Side-chain changes in a minibinder against an AbiV family protein

The target was the AbiV family abortive infection protein from Peptostreptococcus.

Target sequence: MTDEIIEMARPGGGREPIEGDKRPKEKFLIKTTDEFNRCVDHIYDLLKSGYTLYREGIYSSSNLFSIVAIEEIVKVYNAIFSKDVDSYAGKGMGKRIFGPDYYLWMDDRLTDAVEEEDLKEIFDLYNSGALKDLKNDSLYCERRSDAILLPADHIDDKFARNMLLFAIQAYEDNLAGFSLYAIEISKKTDKLFEEIL

Starting binder sequence: GLRQRLKDLLDRLNSKNIDELQEAQVEAAEHVIEIMPEKAIRVGEINAEVLKMKRLINRGKATPQMMEDFKVIINEFIEIVKEAEGLL

Here is the predicted structure of the unmutated complex.
Amino acid sequence: MTDEIIEMARPGGGREPIEGDKRPKEKFLIKTTDEFNRCVDHIYDLLKSGYTLYREGIYSSSNLFSIVAIEEIVKVYNAIFSKDVDSYAGKGMGKRIFGPDYYLWMDDRLTDAVEEEDLKEIFDLYNSGALKDLKNDSLYCERRSDAILLPADHIDDKFARNMLLFAIQAYEDNLAGFSLYAIEISKKTDKLFEEIL
Amino acid sequence: GLRQRLKDLLDRLNSKNIDELQEAQVEAAEHVIEIMPEKAIRVGEINAEVLKMKRLINRGKATPQMMEDFKVIINEFIEIVKEAEGLL
């Protein structure tokens, strides 16, 4: 895949380009419990951001943070099966956290709060790869045929709520068993879930 | 020391309380991965199975067959912890 490199330098400003686009690309590995716990803090911050925006009625931005949280949950989940020690056992393959049997063991509070059709839509978006497109649709306005479409035109209260509840539950069902710290954080995410029912 | 801590955790892995079992499993996994990094993938898979089983038990949806399959997984983890203990 070819990276698009965005020049950060601006004419007349005199600022040097930000180094980020020049850094080597490295495989995302989680090597220690401390590294995992720092990723958990990050995911909690994303979930809290989505929660805060939802409570303020800013549904498209809430939806954006919920999607980013889901992406980071998946990335972290897959990384906890990757080892620093690629030289030992070859490449590990993380389980997909949205695998075929997730409906069987997901917490009843999610299926009580979100209708089955709506959950299926979220799974279909994730499994088809369309979640990336929805993330962009939550952030940017764009021309669609004869009109400009704003994120707020199509991301409403119900959809943003369902996505946020799903993101919170995905954290708890899939990451909260990999450290004592993650178990503690799930008490805070439980509170977020309950406050947006 | 660490050897004694692993022995204490091995006792707790026999708990019938799924929350206590999970906490013991999670802590033991942290130690095992440090001692035997080559086990990290399998230990992580076991972490995921314990979390899933905790949810099923807490929802009242754990079937007898699921519980039997879970015992096999926990016994496998216990053997991994014993192997790590033997390296100390």
């Amino acid at each position: 895949m070819t990276d698009e490199i965005i020049e950060m330098a601006r004419p007349g400003g005199g600022r040097e380009p930000i180094e980020g686009d020049k850094r080597p690309k490295e495989k995302f590995l989680i090597k220690t419990t401390d590294e995992f716990n720092r990723c958990v803090d990050h995911i909690y911050d994303l979930l809290k951001s989505g929660y805060t925006l939802y409570r303020e009625g800013i549904y498209s931005s809430s939806n954006l943070f919920s999607i980013v949280a889901i992406e980071e949950i998946v990335k972290v989940y897959n990384a906890i099966f990757s080892k620093d020690v690629d030289s030992y056992a070859g490449k590990g393959m993380g389980k997909r956290i949205f695998g075929p049997d997730y409906y069987l063991w997901m917490d009843d509070r999610l299926t009580d709060a979100v209708e089955e059709e709506d959950l299926k839509e979220i799974f279909d978006l994730y499994n088809s790869g369309a979640l990336k497109d929805l993330k962009n649709d939550s952030l940017y306005c764009e021309r669609r045929s004869d009109a400009i479409l704003l994120p707020a035109d199509h991301i409403d209260d119900k959809f943003a709520r369902n996505m946020l509840l799903f993101a919170i539950q995905a954290y708890e069902d899939n990451l909260a068993g990999f450290s004592l710290y993650a178990i503690e954080i799930s008490k805070k995410t439980d509170k977020l879930f309950e406050e947006i029912l | 020391g660490l050897r004694q801590r692993l022995k204490d955790l091995l006792d707790r892995l026999n708990s019938k309380n799924i929350d206590e079992l999970q906490e013991a499993q999670v802590e033991a996994a942290e130690h095992v991965i440090e001692i035997m990094p080559e086990k990290a993938i399998r230990v992580g898979e076991i972490n995921a199975e314990v979390l899933k089983m905790k949810r099923l038990i807490n929802r009242g949806k754990a079937t007898p067959q699921m519980m039997e399959d879970f015992k096999v997984i926990i016994n496998e983890f216990i053997e991994i912890v014993k192997e790590a203990e033997g390296l100390l």

Nothing was measured in an assay; all structures and effects on binding were model predictions.

When it came to p.Asn47Arg, in helix 3 of the binder, predicted binding got far worse than in the starting design. Asn47 had hydrogen-bonded to the backbone of target Gly177 and rested against Phe178. With arginine, the binder could not be placed reliably, perhaps because the long, charged side chain did not fit beside this target loop. The starting sequence remained the working design.

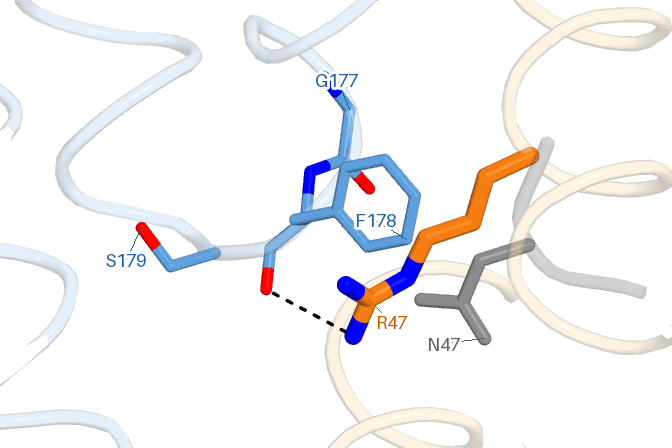
The p.Asn47Arg site, with the old side chain in gray, the new one in orange, and target Gly177, Phe178 and Ser179 in blue. These views use one predicted model apiece and draw its polar contacts as dashes; the text follows the consensus of the predictions, so the two can differ.

If p.Glu23Val and p.Glu30Thr were engineered together into helix 2, the target was predicted to find the binder a looser partner. Val23 kept the contact with target Leu180, but Thr30 only grazed target Thr33, against which Glu30 had packed. The binder also shifted, and its Arg59 left target Asp107. Neither mutation could be blamed alone, and both were dropped.

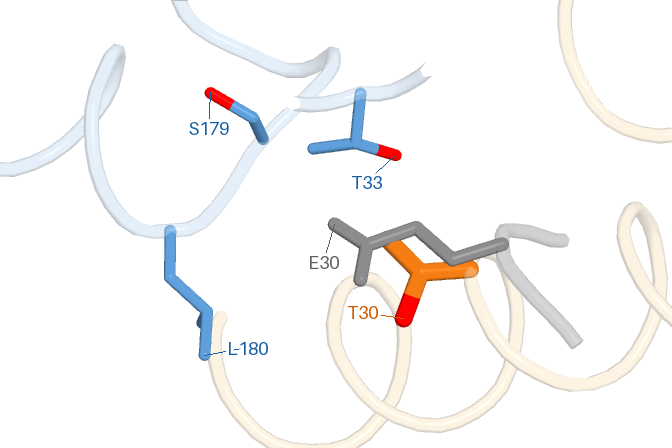
The p.Glu30Thr site with target Thr33, Ser179 and Leu180.

Incorporating p.Glu30Val by itself sharply reduced predicted affinity. Where glutamate had lain against target Thr33, valine gave no trustworthy arrangement of the complex to inspect. A short, branched, nonpolar residue may have lacked the reach and polarity needed here.

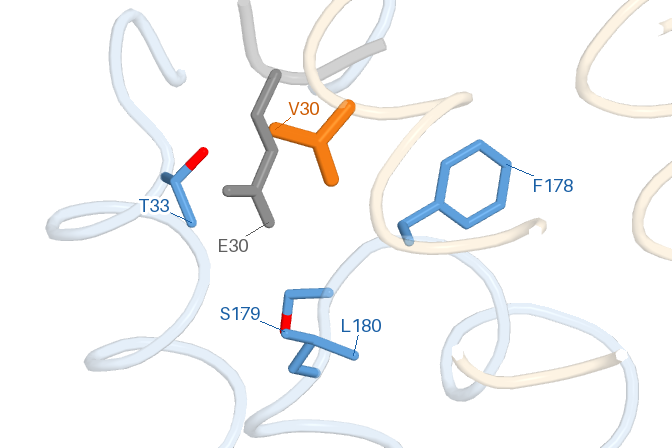
The p.Glu30Val site with target Thr33, Phe178, Ser179 and Leu180.

In models of the complex, the p.Arg55Asn variant bound more favorably than the working design. Arg55, in helix 3, had formed salt bridges with target Asp107 and Asp173 and a hydrogen bond to the backbone of Glu172. Asn55 simply hydrogen-bonded to Asp173, and binder Arg59 lost contact with Asp107. The contacts alone did not explain the gain, though a compact amide may cost less to immobilize and strip of water than arginine. The mutation was carried forward.

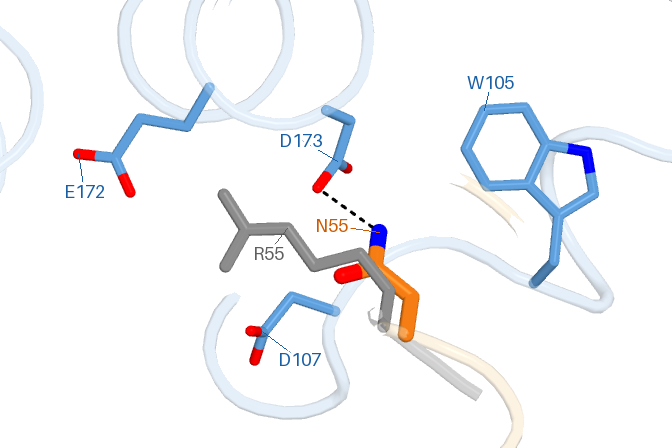
The p.Arg55Asn site with target Asp107, Glu172 and Asp173.

Next to this new working design, the p.Val26Leu variant was predicted to bind worse. Val26, in helix 2, had nestled against target Gly177, Ser179, Leu180 and Ile183. Leucine added Phe178, but binder Glu27 and Glu30 lost their respective contacts with target Leu180 and Ser179, and binder Asn47 lost its hydrogen bond. The larger residue probably crowded a snug site, and valine stayed.

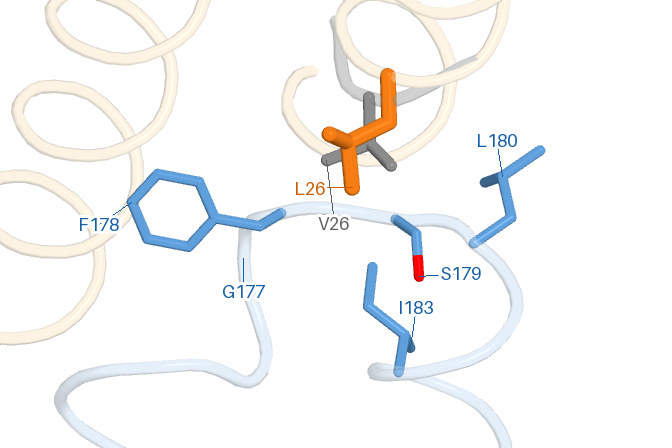
The p.Val26Leu site with target Gly177, Phe178, Ser179, Leu180 and Ile183.

In comparison to the working design, the binder carrying p.Ala48Leu showed a large loss of computed affinity. Ala48, in helix 3, had only brushed target Tyr77, Phe81 and Phe178. Leucine packed no more firmly on these rings and came near target Asp173 and Asn174. It may have brought nonpolar bulk toward polar groups without gaining a good fit in return.

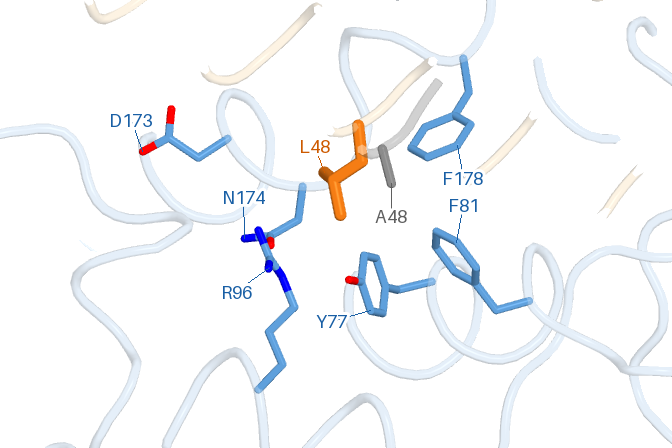
The p.Ala48Leu site with target Tyr77, Phe81, Asp173, Asn174 and Phe178.

As for p.Glu30Trp, modelled binding got much worse. In the working design, Glu30 lay against target Thr33 and Ser179 and hydrogen-bonded to the backbone of Leu180. Tryptophan instead met target Thr32, Thr33, Phe36 and Phe81 and bonded to the backbone of Phe178. The binder moved, gaining contacts through Glu23 and Ile33, while its Val26 left target Gly177 and Ile183 and its Glu27 left Leu180. The new contacts apparently did not repay the disturbance to helix 2.

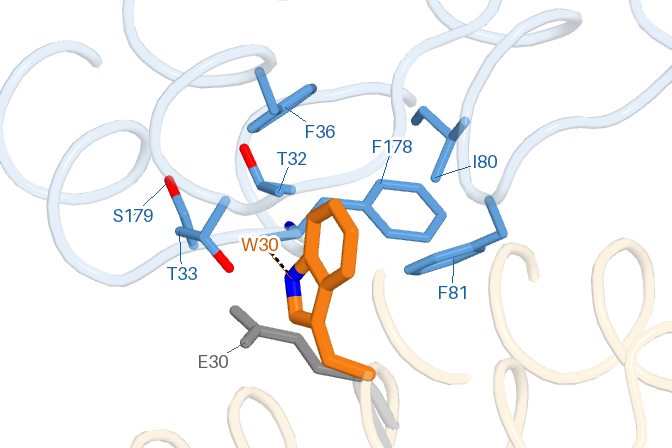
The p.Glu30Trp site, with the old binder laid onto the new pose, beside target Thr32, Thr33, Phe36, Phe81 and Phe178.

With p.Gly44Ala engineered into helix 3, the target was expected to find the binder a tighter partner. Gly44 had scarcely reached target Phe81 and Phe178, whereas alanine packed against both, and binder Arg59 regained target Asp107. The methyl group plausibly filled a small hydrophobic gap, and alanine also favors a helix more than glycine does. Ala44 joined Asn55 in the working design.

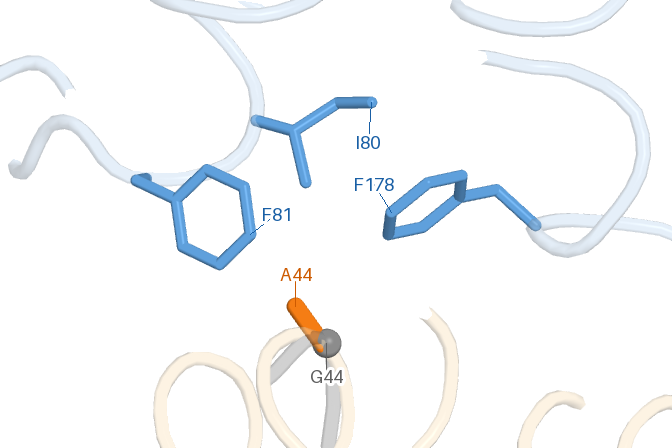
The p.Gly44Ala site with target Ile80, Phe81 and Phe178.

Incorporating p.Glu45Asp and p.Asn55Asp together greatly reduced predicted affinity. Glu45, in helix 3, had leaned on target Phe81, while the shorter Asp45 merely skimmed Arg96. Asp55 replaced the hydrogen bond to target Asp173 with a negative charge close to both Asp173 and Asp107. Binder Ala44 and Arg59 also lost target Phe81 and Met106, respectively. Repulsion and lost packing were both plausible causes, which this variant could not separate.

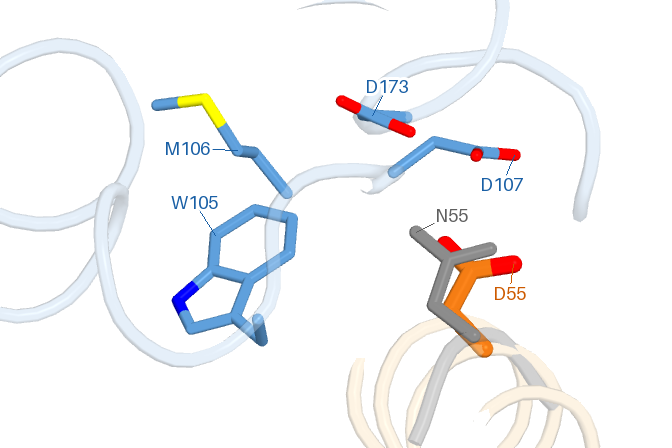
The p.Asn55Asp site with target Trp105, Met106, Asp107 and Asp173.

In the modelled complex, the p.Ala48Ile variant bound less favorably than the working design. Isoleucine packed against target Tyr77, Phe81 and Phe178, which alanine had hardly reached, so the contacts did not account for the loss. One possible cost was its branching next to the backbone, which suits a helix less well.

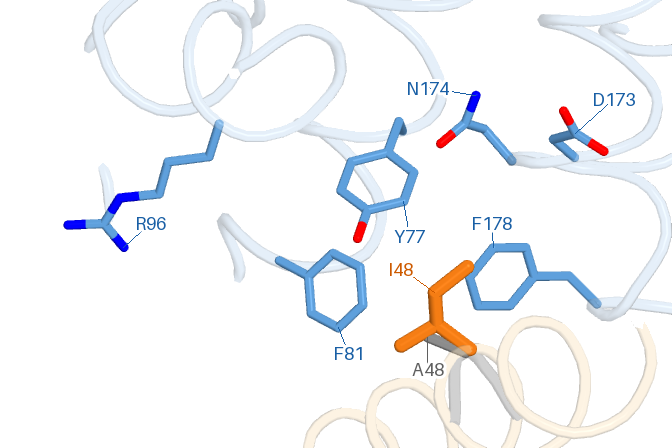
The p.Ala48Ile site with target Tyr77, Phe81 and Phe178.

Next to the working design, the p.Glu30Asn variant was computed to bind worse. Asparagine made only glancing contact with target Thr33 and gave up both Ser179 and the backbone bond to Leu180. Elsewhere, binder Leu51 gained packing and Lys52 formed a salt bridge with target Asp101, while binder Arg59 lost packing. Polarity alone seemed insufficient without the length or charge of glutamate.

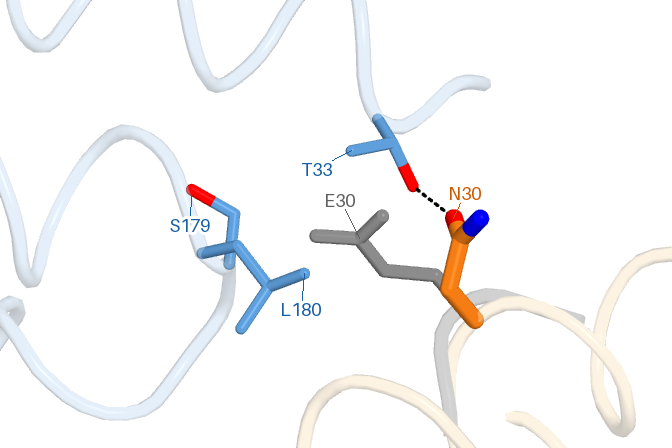
The p.Glu30Asn site with target Thr33, Ser179 and Leu180.

Compared with the working design, the binder carrying p.Ala48His showed essentially no change in predicted affinity. Unlike alanine, histidine packed against target Tyr77, Trp105 and Phe178 and hydrogen-bonded to Tyr77 and the backbone of Asp173. Binder Arg59 lost its bond to the backbone of target Leu104. Polar bonds, unavailable to leucine or isoleucine, may have offset the cost of added bulk. Ala48 was retained.

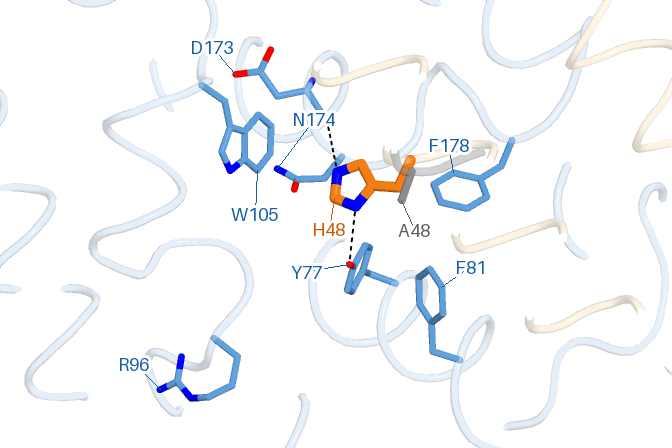
The p.Ala48His site with target Tyr77, Trp105, Asp173 and Phe178.

When it came to p.Asn47Ser with p.Val72Glu, predicted binding stayed about where it was. Serine still touched target Phe178 but lost the backbone bond to Gly177, and binder Arg59 left target Asp107. Position 72, in helix 4, made no lasting target contact with either residue. The Asn47 hydrogen bond therefore looked dispensable, unless the two mutations compensated for each other. Neither was kept.

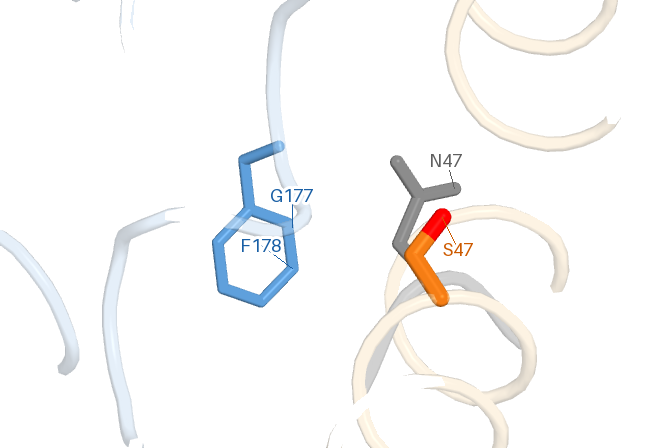
The p.Asn47Ser site with target Gly177 and Phe178.

If p.Leu51Ile was built into helix 3, the target was predicted to find the binder a roughly unchanged partner. Leucine had contacted target Asp173 and Asn174, whereas isoleucine contacted Asp173, Gly177 and Phe178. Binder Lys52 gained a salt bridge to target Asp101, and binder Asn55 settled against Trp105. The exchange apparently came out even, so leucine stayed.

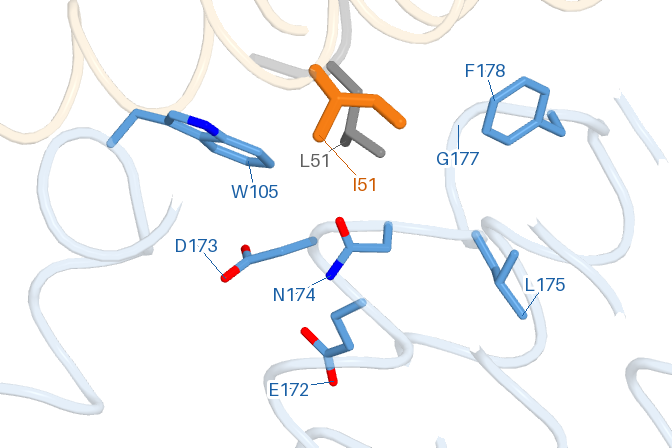
The p.Leu51Ile site with target Asp173, Asn174, Gly177 and Phe178.

Incorporating p.Glu30Phe cut computed affinity severely. The ring kept contact with target Thr33 but lost Ser179 and could not replace the hydrogen bond to the Leu180 backbone. Binder Leu51 and Lys52 gained contacts, while Arg59 lost target Asp107. Hydrophobic bulk again seemed a poor substitute for a flexible side chain with a polar tip.

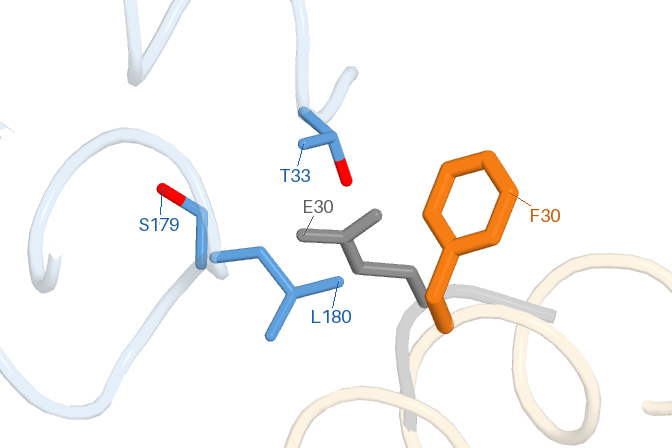
The p.Glu30Phe site with target Thr33, Ser179 and Leu180.

In models of the complex, the variant combining p.Leu51Met and p.Arg59Lys bound more favorably than the working design. Met51 left target Asp173, kept Asn174 and added Leu175, Gly177 and Phe178, perhaps because its unbranched chain could follow the loop. Lys59, farther along helix 3, preserved the salt bridge to target Asp108 and the backbone bonds to Leu104 and Met106, but lost the backbone bond to Trp105 and packing against Met106 and Asp107. Binder Glu30 and Asn55 gained packing against target Leu180 and Trp105, respectively, and binder Lys52 paired with Asp101. Both mutations were kept, although neither could be credited alone.

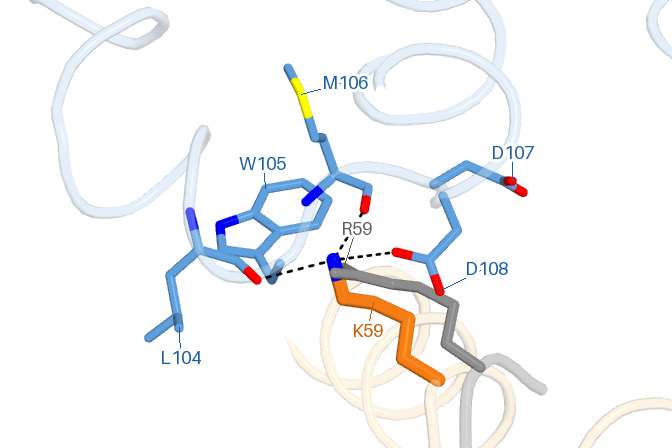
The p.Arg59Lys site with target Leu104, Trp105, Met106, Asp107 and Asp108.

The best design overall carried p.Gly44Ala, p.Leu51Met, p.Arg55Asn and p.Arg59Lys. It was predicted to bind far better than the start, with a confidently modelled interface.

Final binder sequence: GLRQRLKDLLDRLNSKNIDELQEAQVEAAEHVIEIMPEKAIRVAEINAEVMKMKNLINKGKATPQMMEDFKVIINEFIEIVKEAEGLL

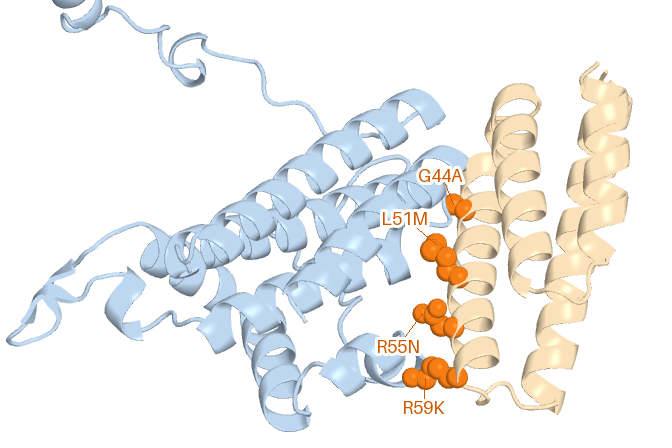
The whole final complex, with the target in pale blue, the binder in pale orange, and side chains that differ from the start as orange spheres.

The predictions favored an interface carried by binder helices 2 and 3. On helix 2, they favored a compact valine at 26 against the target stretch from Gly177 to Ile183, with Glu27 beside target Leu180. Position 30 did best with glutamate, which reached target Thr33 and the Leu180 backbone; every variant that replaced it lost ground.

On helix 3, the predictions favored alanine at 44, joining Ile41 and Glu45 against target Phe81, and a small polar residue at 47 beside target Phe178. Alanine sufficed at 48, where histidine was tolerated. Position 51 took a hydrophobic chain, with methionine favored in combination with Lys59. Binder Lys52 and Lys59 paired with target Asp101 and Asp108, Leu56 covered target Trp105, and a neutral asparagine at 55 suited target Asp173 better than arginine did.

The predictions disfavored leucine at 26, arginine at 47, branched aliphatic residues at 48, and the paired aspartates at 45 and 55. Extra contacts were an unreliable guide to predicted binding, which seemed to depend more on side chains that fitted without displacing their neighbors.